Researcher: The target is TsaE, a tRNA threonylcarbamoyladenosine biosynthesis protein from Cardiobacterium, possibly just one domain of it: MQQNFDIATLELLDAAVAEIRQHTKNKVYYLEGPLGAGKTAFVRSWLRQAGYPGAVQSPTYALMHEYYIGQHTIIHADLYRLATADELLYLDVRDWETRATYIFIEWAQNGGDLLPKADVICQFSYQNGCRTLSVTDVPCGKSRY

The starting design is a 72-residue minibinder: LPDVLRAELAILREMLSKARPEERLRIVGKGNRAARRYLKAGKFTPAEIYEFRARFREALQERGEYLERAAQ

Co-folded model of the target and the binder:
């Protein structure tokens, strides 16, 4: 299943986030797209709508931030500056799926097989002054754990 | 913020100020594990742990911004 959204304004981005938050019990979101296309703003909007009251900064230095809202843990990772996939072990990556309600990963290709598999791929585009978002549910694979 | 959590934050901030680039993720992991340990111990309210995590994130962002400016 694929849904397309216009996210040219913050108001449109917030509306897209609100709709995506309603649909499924999906946990793991890969955020794909060029710099400045709206990936961090998407996470900021999600956290604000979930009730997080504080500032949400890109995890440029730390590669990963954890947020608590009530009983929910939300992980936001940006792996652009990840040197090797094994560095994720310092961040306890194997525990992410059991601890977090939602996981948002920017630049997931750098994390390799250690990352939890995506439930959803969010493709952000910035072309001709237009920002758009395509949300695709990832089919369950044949392997089971 | 309880004294124990404030002391842990001070230790983490000092570690960040001395950290080599390759050490940063080890420190991030250490701070995250500390927060989970304090929550499991049951001696602090969820709000206190939330504030500890928020202040640790702020320290990480401040360090990253400082290093970015210094590299220019």
């Amino acid at each position: 299943m694929q849904q397309n959204f216009d996210i040219a304004t913050l108001e449109l981005l917030d509306a897209a986030v609100a709709e995506i938050r309603q649909h499924t019990k999906n946990k793991v979101y890969y955020l794909e797209g060029p710099l400045g296309a709206g990936k961090t703003a998407f996470v900021r909007s999600w956290l604000r709508q979930a009730g997080y009251p504080g500032a949400v900064q890109s995890p440029t230095y730390a590669l990963m931030h954890e947020y608590y809202i009530g009983q929910h843990t939300i992980i936001h990772a940006d792996l652009y500056r990840l040197a090797t996939a094994d560095e994720l072990l310092y961040l306890d990556v194997r525990d992410w799926e059991t601890r977090a309600t939602y996981i948002f990963i920017e630049w997931a290709q750098n994390g390799g097989d250690l990352l939890p598999k995506a439930d959803v791929i969010c493709q952000f585009s910035y072309q001709n002054g237009c920002r758009t978002l395509s949300v695709t549910d990832v089919p369950c694979g044949k392997s089971r754990y | 913020l309880p004294d124990v959590l404030r002391a842990e934050l001070a230790i983490l901030r000092e570690m960040l100020s001395k950290a080599r680039p390759e050490e940063r993720l080890r420190i991030v992991g250490k701070g995250n594990r500390a927060a989970r340990r304090y929550l499991k111990a049951g001696k602090f309210t969820p709000a206190e742990i939330y504030e500890f995590r928020a202040r640790f994130r702020e320290a990480l962002q401040e360090r990253g911004e400082y290093l970015e400016r210094a590299a220019q």

How does it sit on the target?

Modeller: It uses two helices. On helix 2, L25 and V28 meet a largely hydrophobic target patch that includes A62, L63, Y90 and L91, while R33 and R36 pair with acidic target residues. Helix 3 lies along the target's strand from H65 to Y68 and reaches the loop bearing Y61. These structures and every effect on binding are a prediction model's presumably reasonable guesses, and none is measured.

Researcher: Binder R24, on helix 2, rests against target Y61 and hydrogen-bonds to its backbone. What does R24H do?

Modeller: Predicted affinity is essentially unchanged, so R24 stays. Histidine keeps the backbone bond but gives up the packing. Binder Q61, E65 and E68 pick up contacts with target Y61 while Y50 and R57 lose some elsewhere, and these shifts may cancel out.

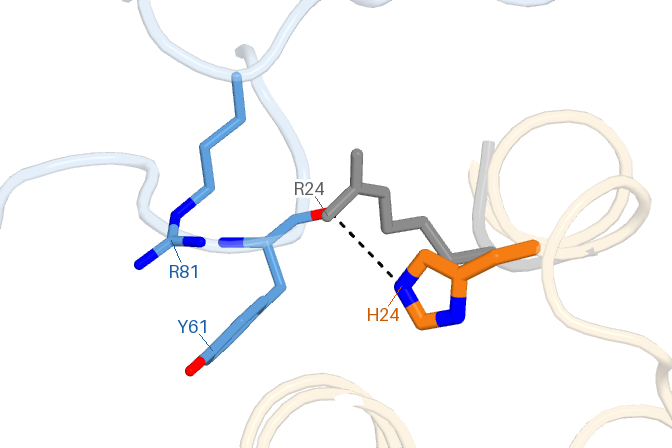
R24H beside target Y61 and R81, with the old side chain gray, the new one orange and target residues blue. Only one of the repeated predictions is pictured each time, with dashes for its possible hydrogen bonds; some don't hold up in repeat predictions, and the text doesn't count them.

Researcher: Further along helix 2, N32 touches target E66. What about N32Y?

Modeller: That mutation is predicted to destabilize the complex. The candidate has no reliable placement, so I can only suggest that the ring is too bulky beside the target's strand.

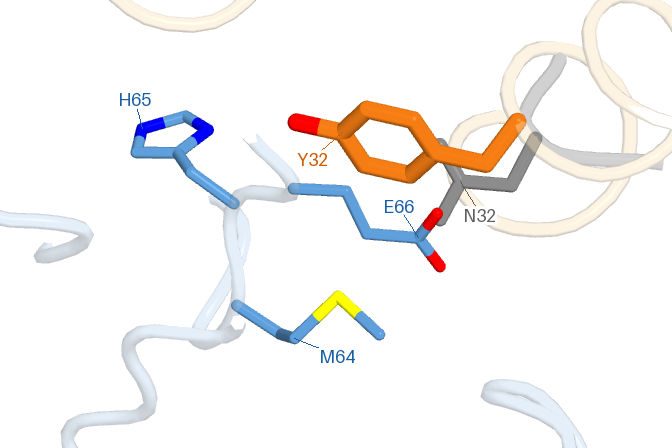
N32Y laid onto the earlier design's pose, with target M64, H65 and E66.

Researcher: Suppose R24E reverses the charge of the arginine that contacts target Y61.

Modeller: Predicted affinity decreases, and the pose becomes uncertain. Glutamate cannot donate a hydrogen bond as arginine and histidine can, which may cost it the link to the target's backbone.

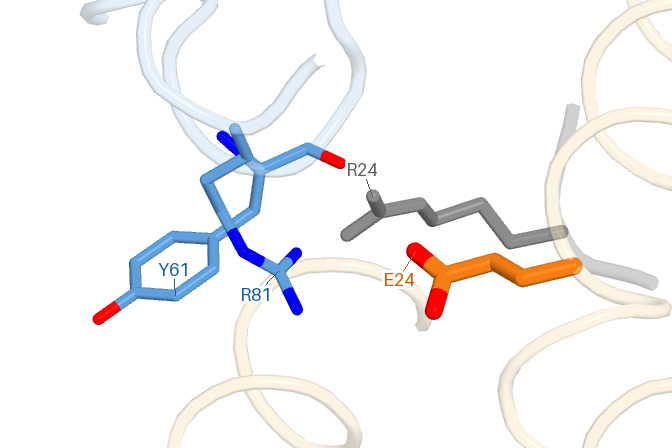
R24E with target Y61 and R81.

Researcher: R36, on helix 2, forms salt bridges with target E66 and D92, though it also lies against the like-charged R99. How does R36W fare?

Modeller: It is a far poorer predicted binder, with no dependable pose. Tryptophan cannot form either salt bridge, and that probably outweighs any relief from repulsion.

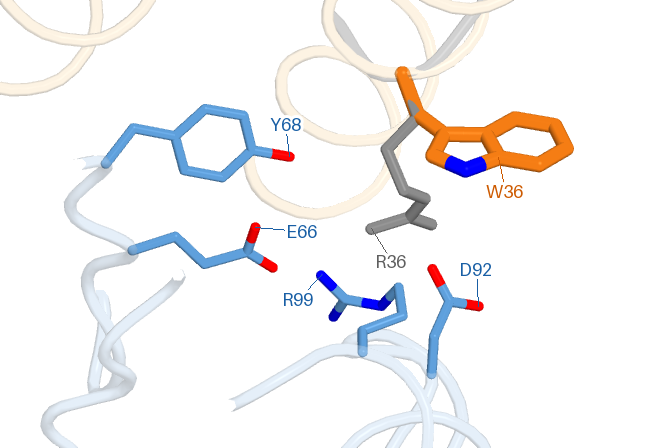
R36W laid onto the earlier design's pose, with target E66, Y68, D92 and R99.

Researcher: And R24K, which puts a different positive side chain at the contact with target Y61?

Modeller: It is computed to be unfavorable, and the binder cannot be placed with confidence. Charge alone seems insufficient here. The flat, hydrogen-bonding groups of arginine and histidine may suit this loop better than lysine's amine.

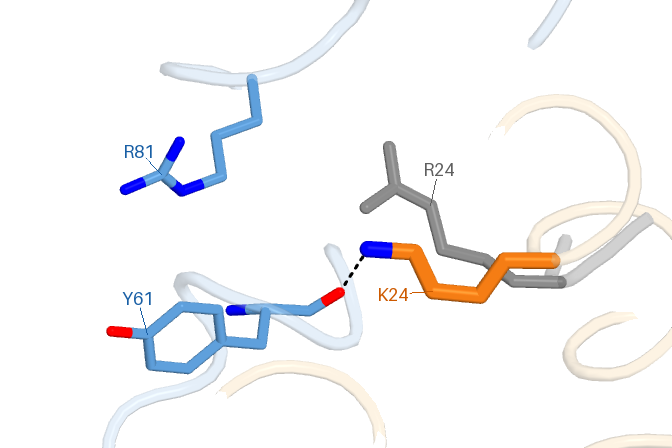
R24K with target Y61 and R81.

Researcher: R26, also on helix 2, leans on target Y90. What happens with R26I?

Modeller: Predicted affinity increases, and this candidate becomes the working design. Isoleucine meets the same tyrosine. Arginine had no salt bridge to the target to lose, and a compact hydrocarbon side chain plausibly makes a better partner for the ring.

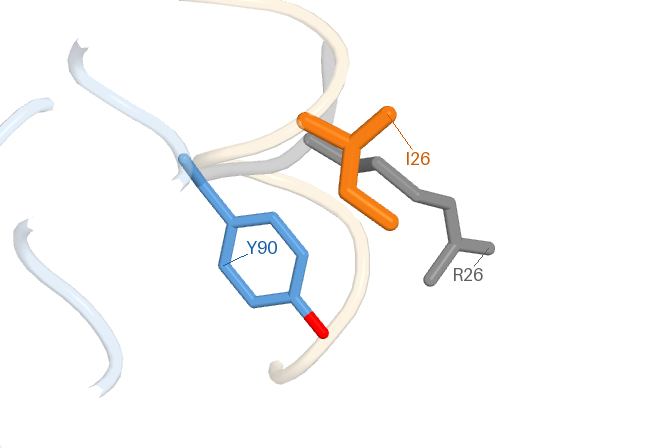
R26I with target Y90.

Researcher: On helix 3, R57 hydrogen-bonds to target Y52 and the E66 backbone, and lies against H65 and Y67. What does R57Y give?

Modeller: A poorer predicted binder than the working design. Tyrosine retains target H65 and the E66 backbone bond but loses Y52 and Y67. Binder R53 also trades its salt bridge for a backbone bond, and new packing around target Y61 apparently fails to compensate.

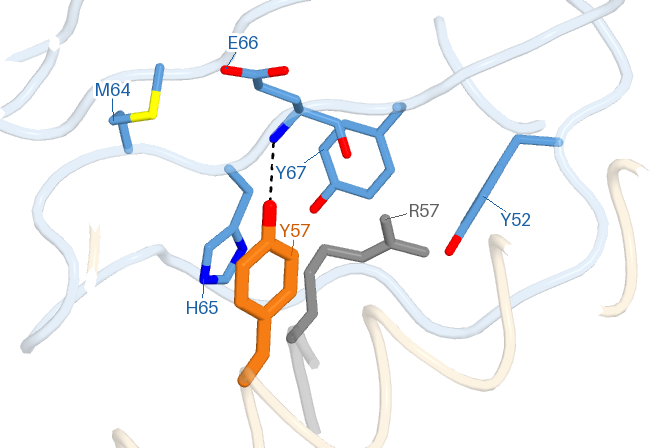
R57Y with target Y52, M64, H65, E66 and Y67.

Researcher: L39, late in helix 2, touches target Y68. How about L39Y?

Modeller: It is predicted to destabilize the complex greatly. Tyrosine keeps that contact and adds a hydrogen bond to the backbone of target G70. Yet despite some gains elsewhere, binder L25 loses target L91, while N32 loses its packing and R53 its salt bridge with target E66. The larger ring may shift the whole binder.

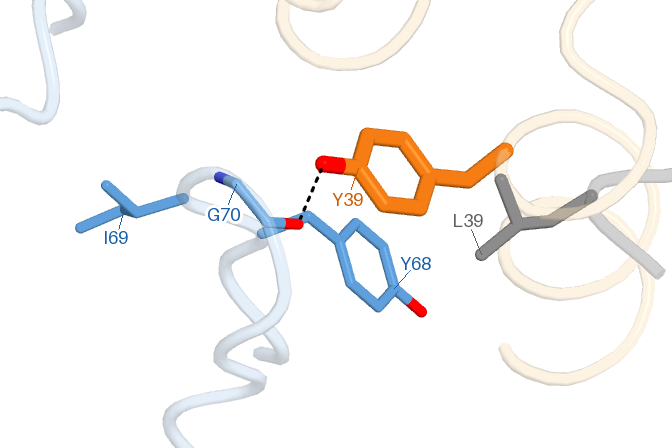
L39Y with target Y68, I69 and G70.

Researcher: What if R24L places a hydrophobic residue where arginine meets target Y61?

Modeller: Predicted affinity decreases sharply. Leucine makes no lasting contact with the target, and binder L25, N32 and R53 each lose some packing. In this setting, releasing the Y61 loop seems to loosen other parts of the interface.

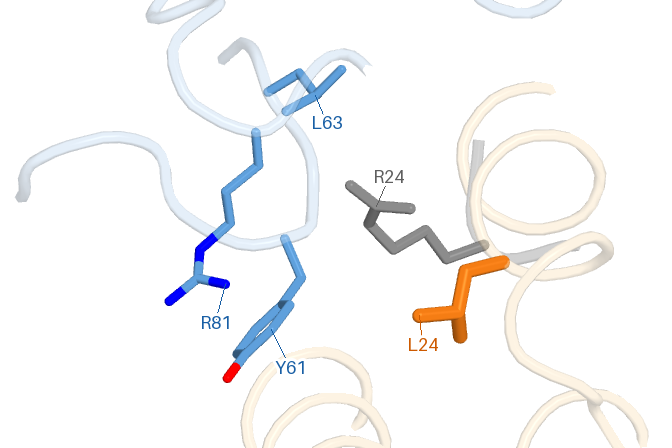
R24L with target Y61, L63 and R81.

Researcher: Its neighbour L25 nestles among target L63, E87, Y90 and L91. What is the result of L25M?

Modeller: The swap is computed to be highly unfavorable, and no clear pose emerges. Both residues are hydrophobic, so the patch may need leucine's branched shape more than a longer, flexible chain.

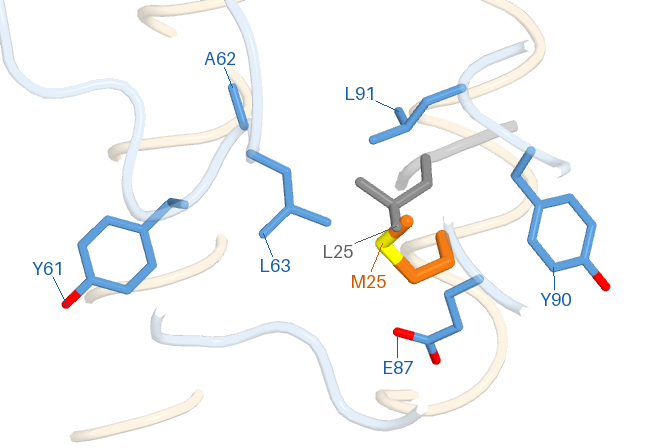
L25M with target Y61, A62, L63, E87, Y90 and L91.

Researcher: R53, on helix 3, forms a salt bridge with target E66 and rests on Y68. And R53A?

Modeller: That candidate is a much poorer predicted binder, without a trustworthy placement. Alanine removes both the charge and most of the side chain, so the cause could simply be lost coverage of the target's strand.

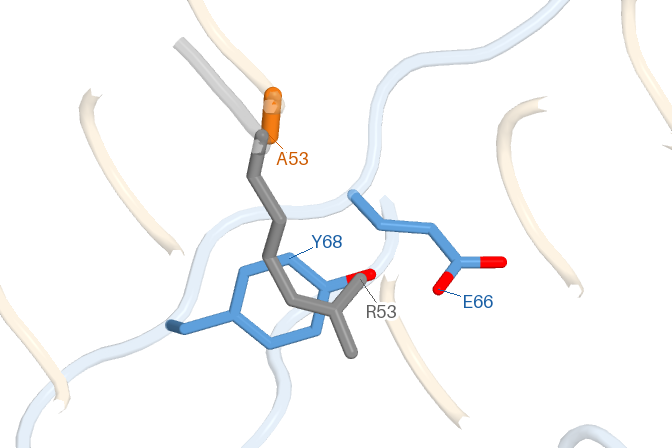
R53A with target E66 and Y68.

Researcher: Take R24K, G29S, K43N and Q61S together. R24 contacts target Y61, G29 on helix 2 just grazes target Y90 and L91, and loop residue K43 has no regular partner. Binder Q61, on helix 3, touches and hydrogen-bonds to target Q57.

Modeller: Together they are predicted to destabilize the complex severely, leaving the pose unresolved. R24K was unfavorable alone and may contribute, but the effects of the others cannot be separated.

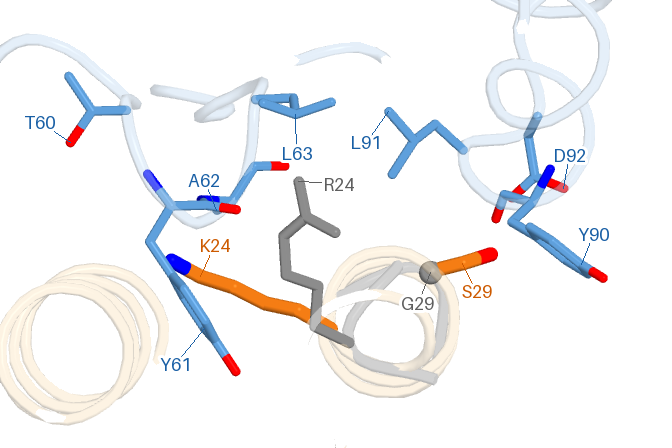
R24K and G29S laid onto the earlier design's pose, with target residues including Y61, Y90 and L91.

Researcher: What about I26F, R33S, R36W and R57S? I26 touches target Y90, R33 pairs with target D92, R36 bridges target E66 and D92, and R57 contacts target Y52 and the strand.

Modeller: Predicted affinity decreases greatly, and there is no reliable pose to inspect. Removing the arginines that face the target's acids is a plausible cause, consistent with R36W alone, though the other changes may matter too.

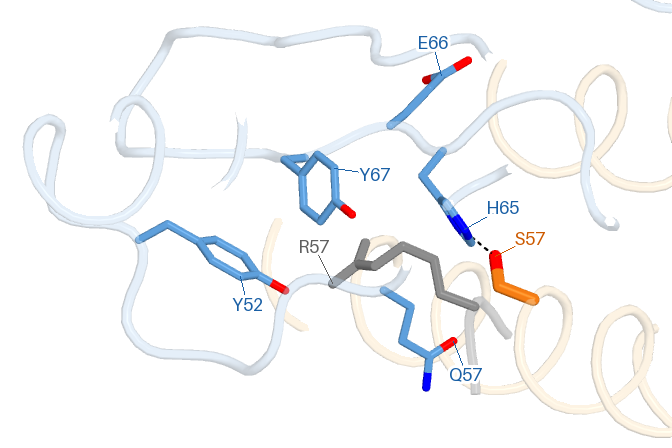
R57S with target Y52, Q57, H65, E66 and Y67.

Researcher: Another candidate combines R24K, L25F, I26A and R53S. In that order, the old residues contact the target at Y61, the patch around L63, Y90, and E66 with Y68.

Modeller: This set is computed to be very unfavorable, and its placement is uncertain. Phenylalanine might crowd the patch while alanine and serine leave gaps, but no single mutation can be blamed.

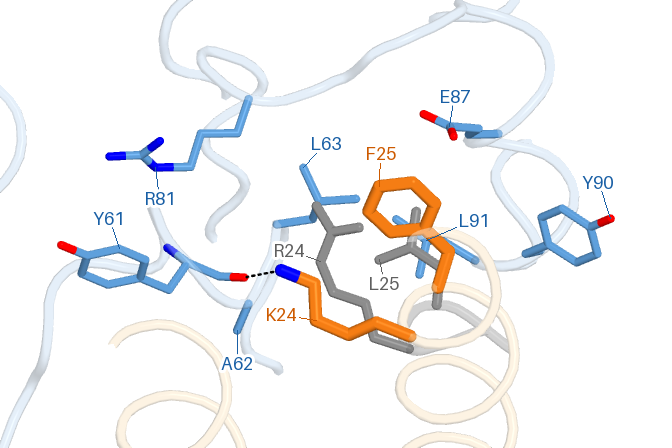
L25F and R24K with target residues including Y61, L63, Y90 and L91.

Researcher: What does Q61D do by itself, replacing the glutamine that bonds to target Q57?

Modeller: It makes a far poorer predicted binder, with no well-defined pose. Aspartate is shorter and lacks the amide donor, so it may lose target Q57 without finding another partner in this design.

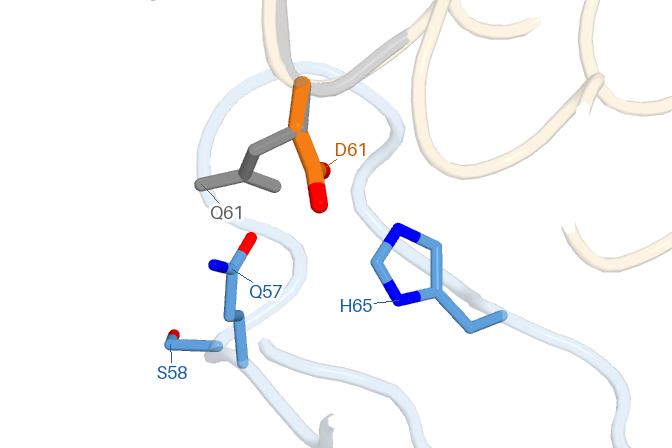
Q61D laid onto the earlier design's pose, with target Q57, S58 and H65.

Researcher: And R36D, where arginine sits among target E66, D92 and R99?

Modeller: The predicted destabilization is large, and again the pose is unclear. Aspartate could complement target R99, but it would face two acids. Along with R36W, this suggests that the salt bridges dominate here.

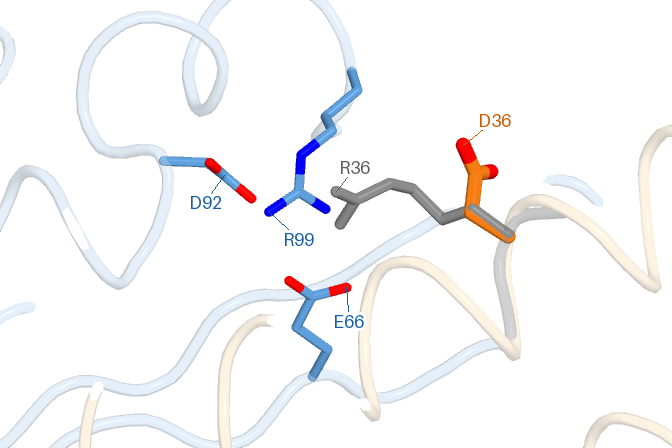
R36D laid onto the earlier design's pose, with target E66, D92 and R99.

Researcher: Consider R24L, Y50N, R57Y and Q61D. R24 holds target Y61, and Y50 on helix 3 lies against target Y52 and P53. R57 contacts target Y52 and the strand, while Q61 bonds to target Q57.

Modeller: Predicted affinity increases greatly, and all four join R26I in the working design. N50 touches target Y52 and Y68 and hydrogen-bonds to the Y68 backbone. Y57 lies against target A62 and H65, keeping the E66 backbone bond. L24 has no steady contact, but D61 now packs against target Y61 and bonds to its backbone. Binder P46, R53 and E65 gain packing, while L25, N32 and R63 lose some.

Researcher: Three of those were unfavorable alone. Does Y50N get the credit?

Modeller: It never appears alone, so the gain belongs to the combination. Helix 3 may settle differently, letting D61 take over the hold on the target loop that R24 provided.

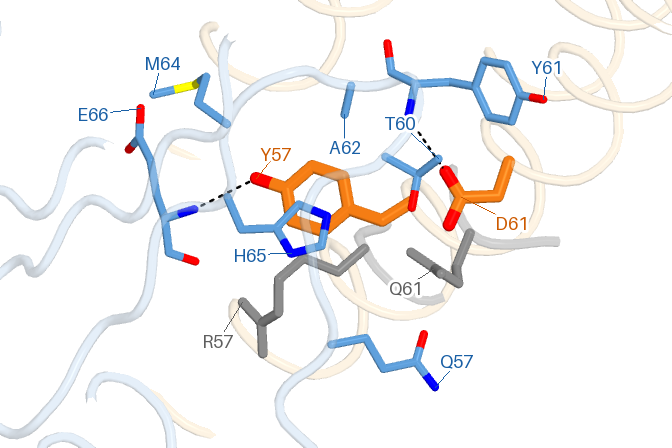
R57Y and Q61D with target residues including Y61, A62, H65 and E66.

Researcher: L60, on helix 3, touches target Y61 and A62. How does L60V compare?

Modeller: It is predicted to stabilize the complex and is carried forward. Valine has the same partners, so the contacts do not explain the gain. Perhaps the smaller side chain fits more easily against the loop.

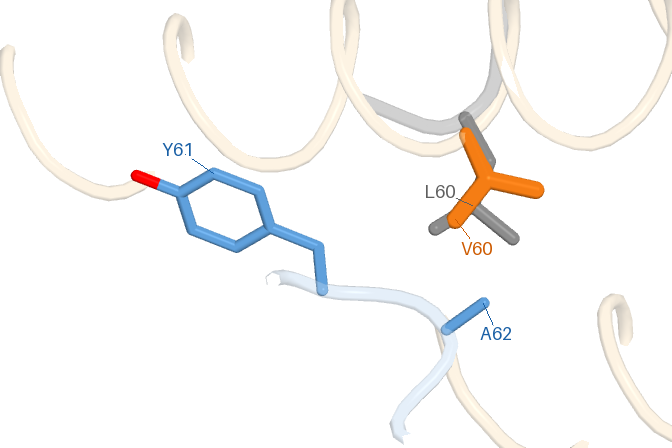
L60V with target Y61 and A62.

Researcher: Binder R53 now lies against target E66 and Y68 and hydrogen-bonds to the E66 backbone. What about R53L?

Modeller: The candidate is a better predicted binder and becomes the working design. Leucine drops the hydrogen bond but still packs against both residues. The salt bridge was already gone, so nonpolar bulk may be what matters here. That would also fit the result with alanine, although it came in a different background.

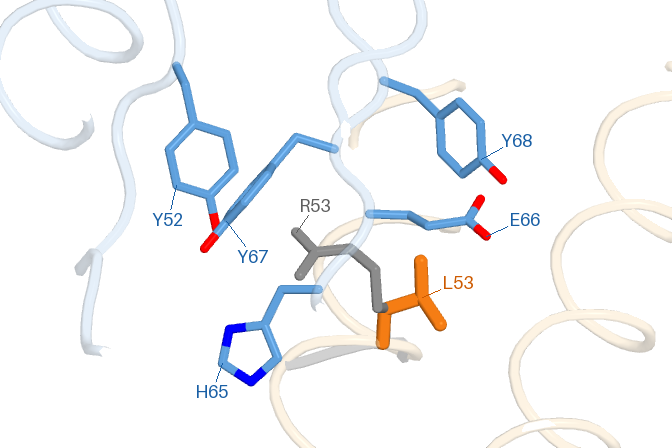
R53L with target Y52, H65, E66, Y67 and Y68.

Researcher: Which design comes out best overall?

Modeller: The one carrying R24L, R26I, Y50N, R53L, R57Y, L60V and Q61D. It is a far better predicted binder than the start, with a confidently modelled interface. Its sequence is: LPDVLRAELAILREMLSKARPEELLIIVGKGNRAARRYLKAGKFTPAEINEFLARFYEAVDERGEYLERAAQ

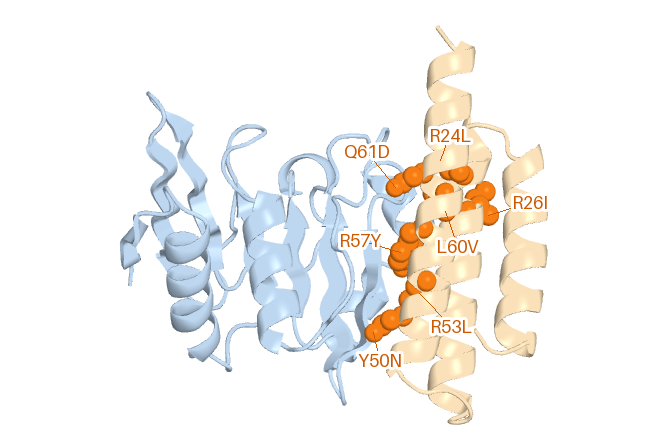
The whole final complex, with the target pale blue, the binder pale orange and side chains that differ from the start as orange spheres.

Researcher: So what does this target want from a binder?

Modeller: On helix 2, the predictions favor branched hydrophobic residues, L25 and I26, against the target patch around Y90, with V28 packing nearby. They favor arginine at 36 to pair with target E66 and D92. R33 also pairs with that aspartate, though it is never varied alone.

On helix 3, they favor leucine at 53 against target E66 and Y68, and compact valine at 60 beside target Y61 and A62. N50 and Y57 supply hydrogen bonds to the backbone of the target's strand, while binder D61, E65 and E68 gather around target Y61, with E68 also forming a salt bridge to target R81. N50, Y57 and D61 are supported only as a set with L24.

The predictions argue against bulky rings at binder positions 32, 36 and 39, an acid at 36, methionine at 25 and a very small residue at 53. They also discourage giving up the hydrogen bond from position 24 unless another part of the binder takes hold of the target's Y61 loop.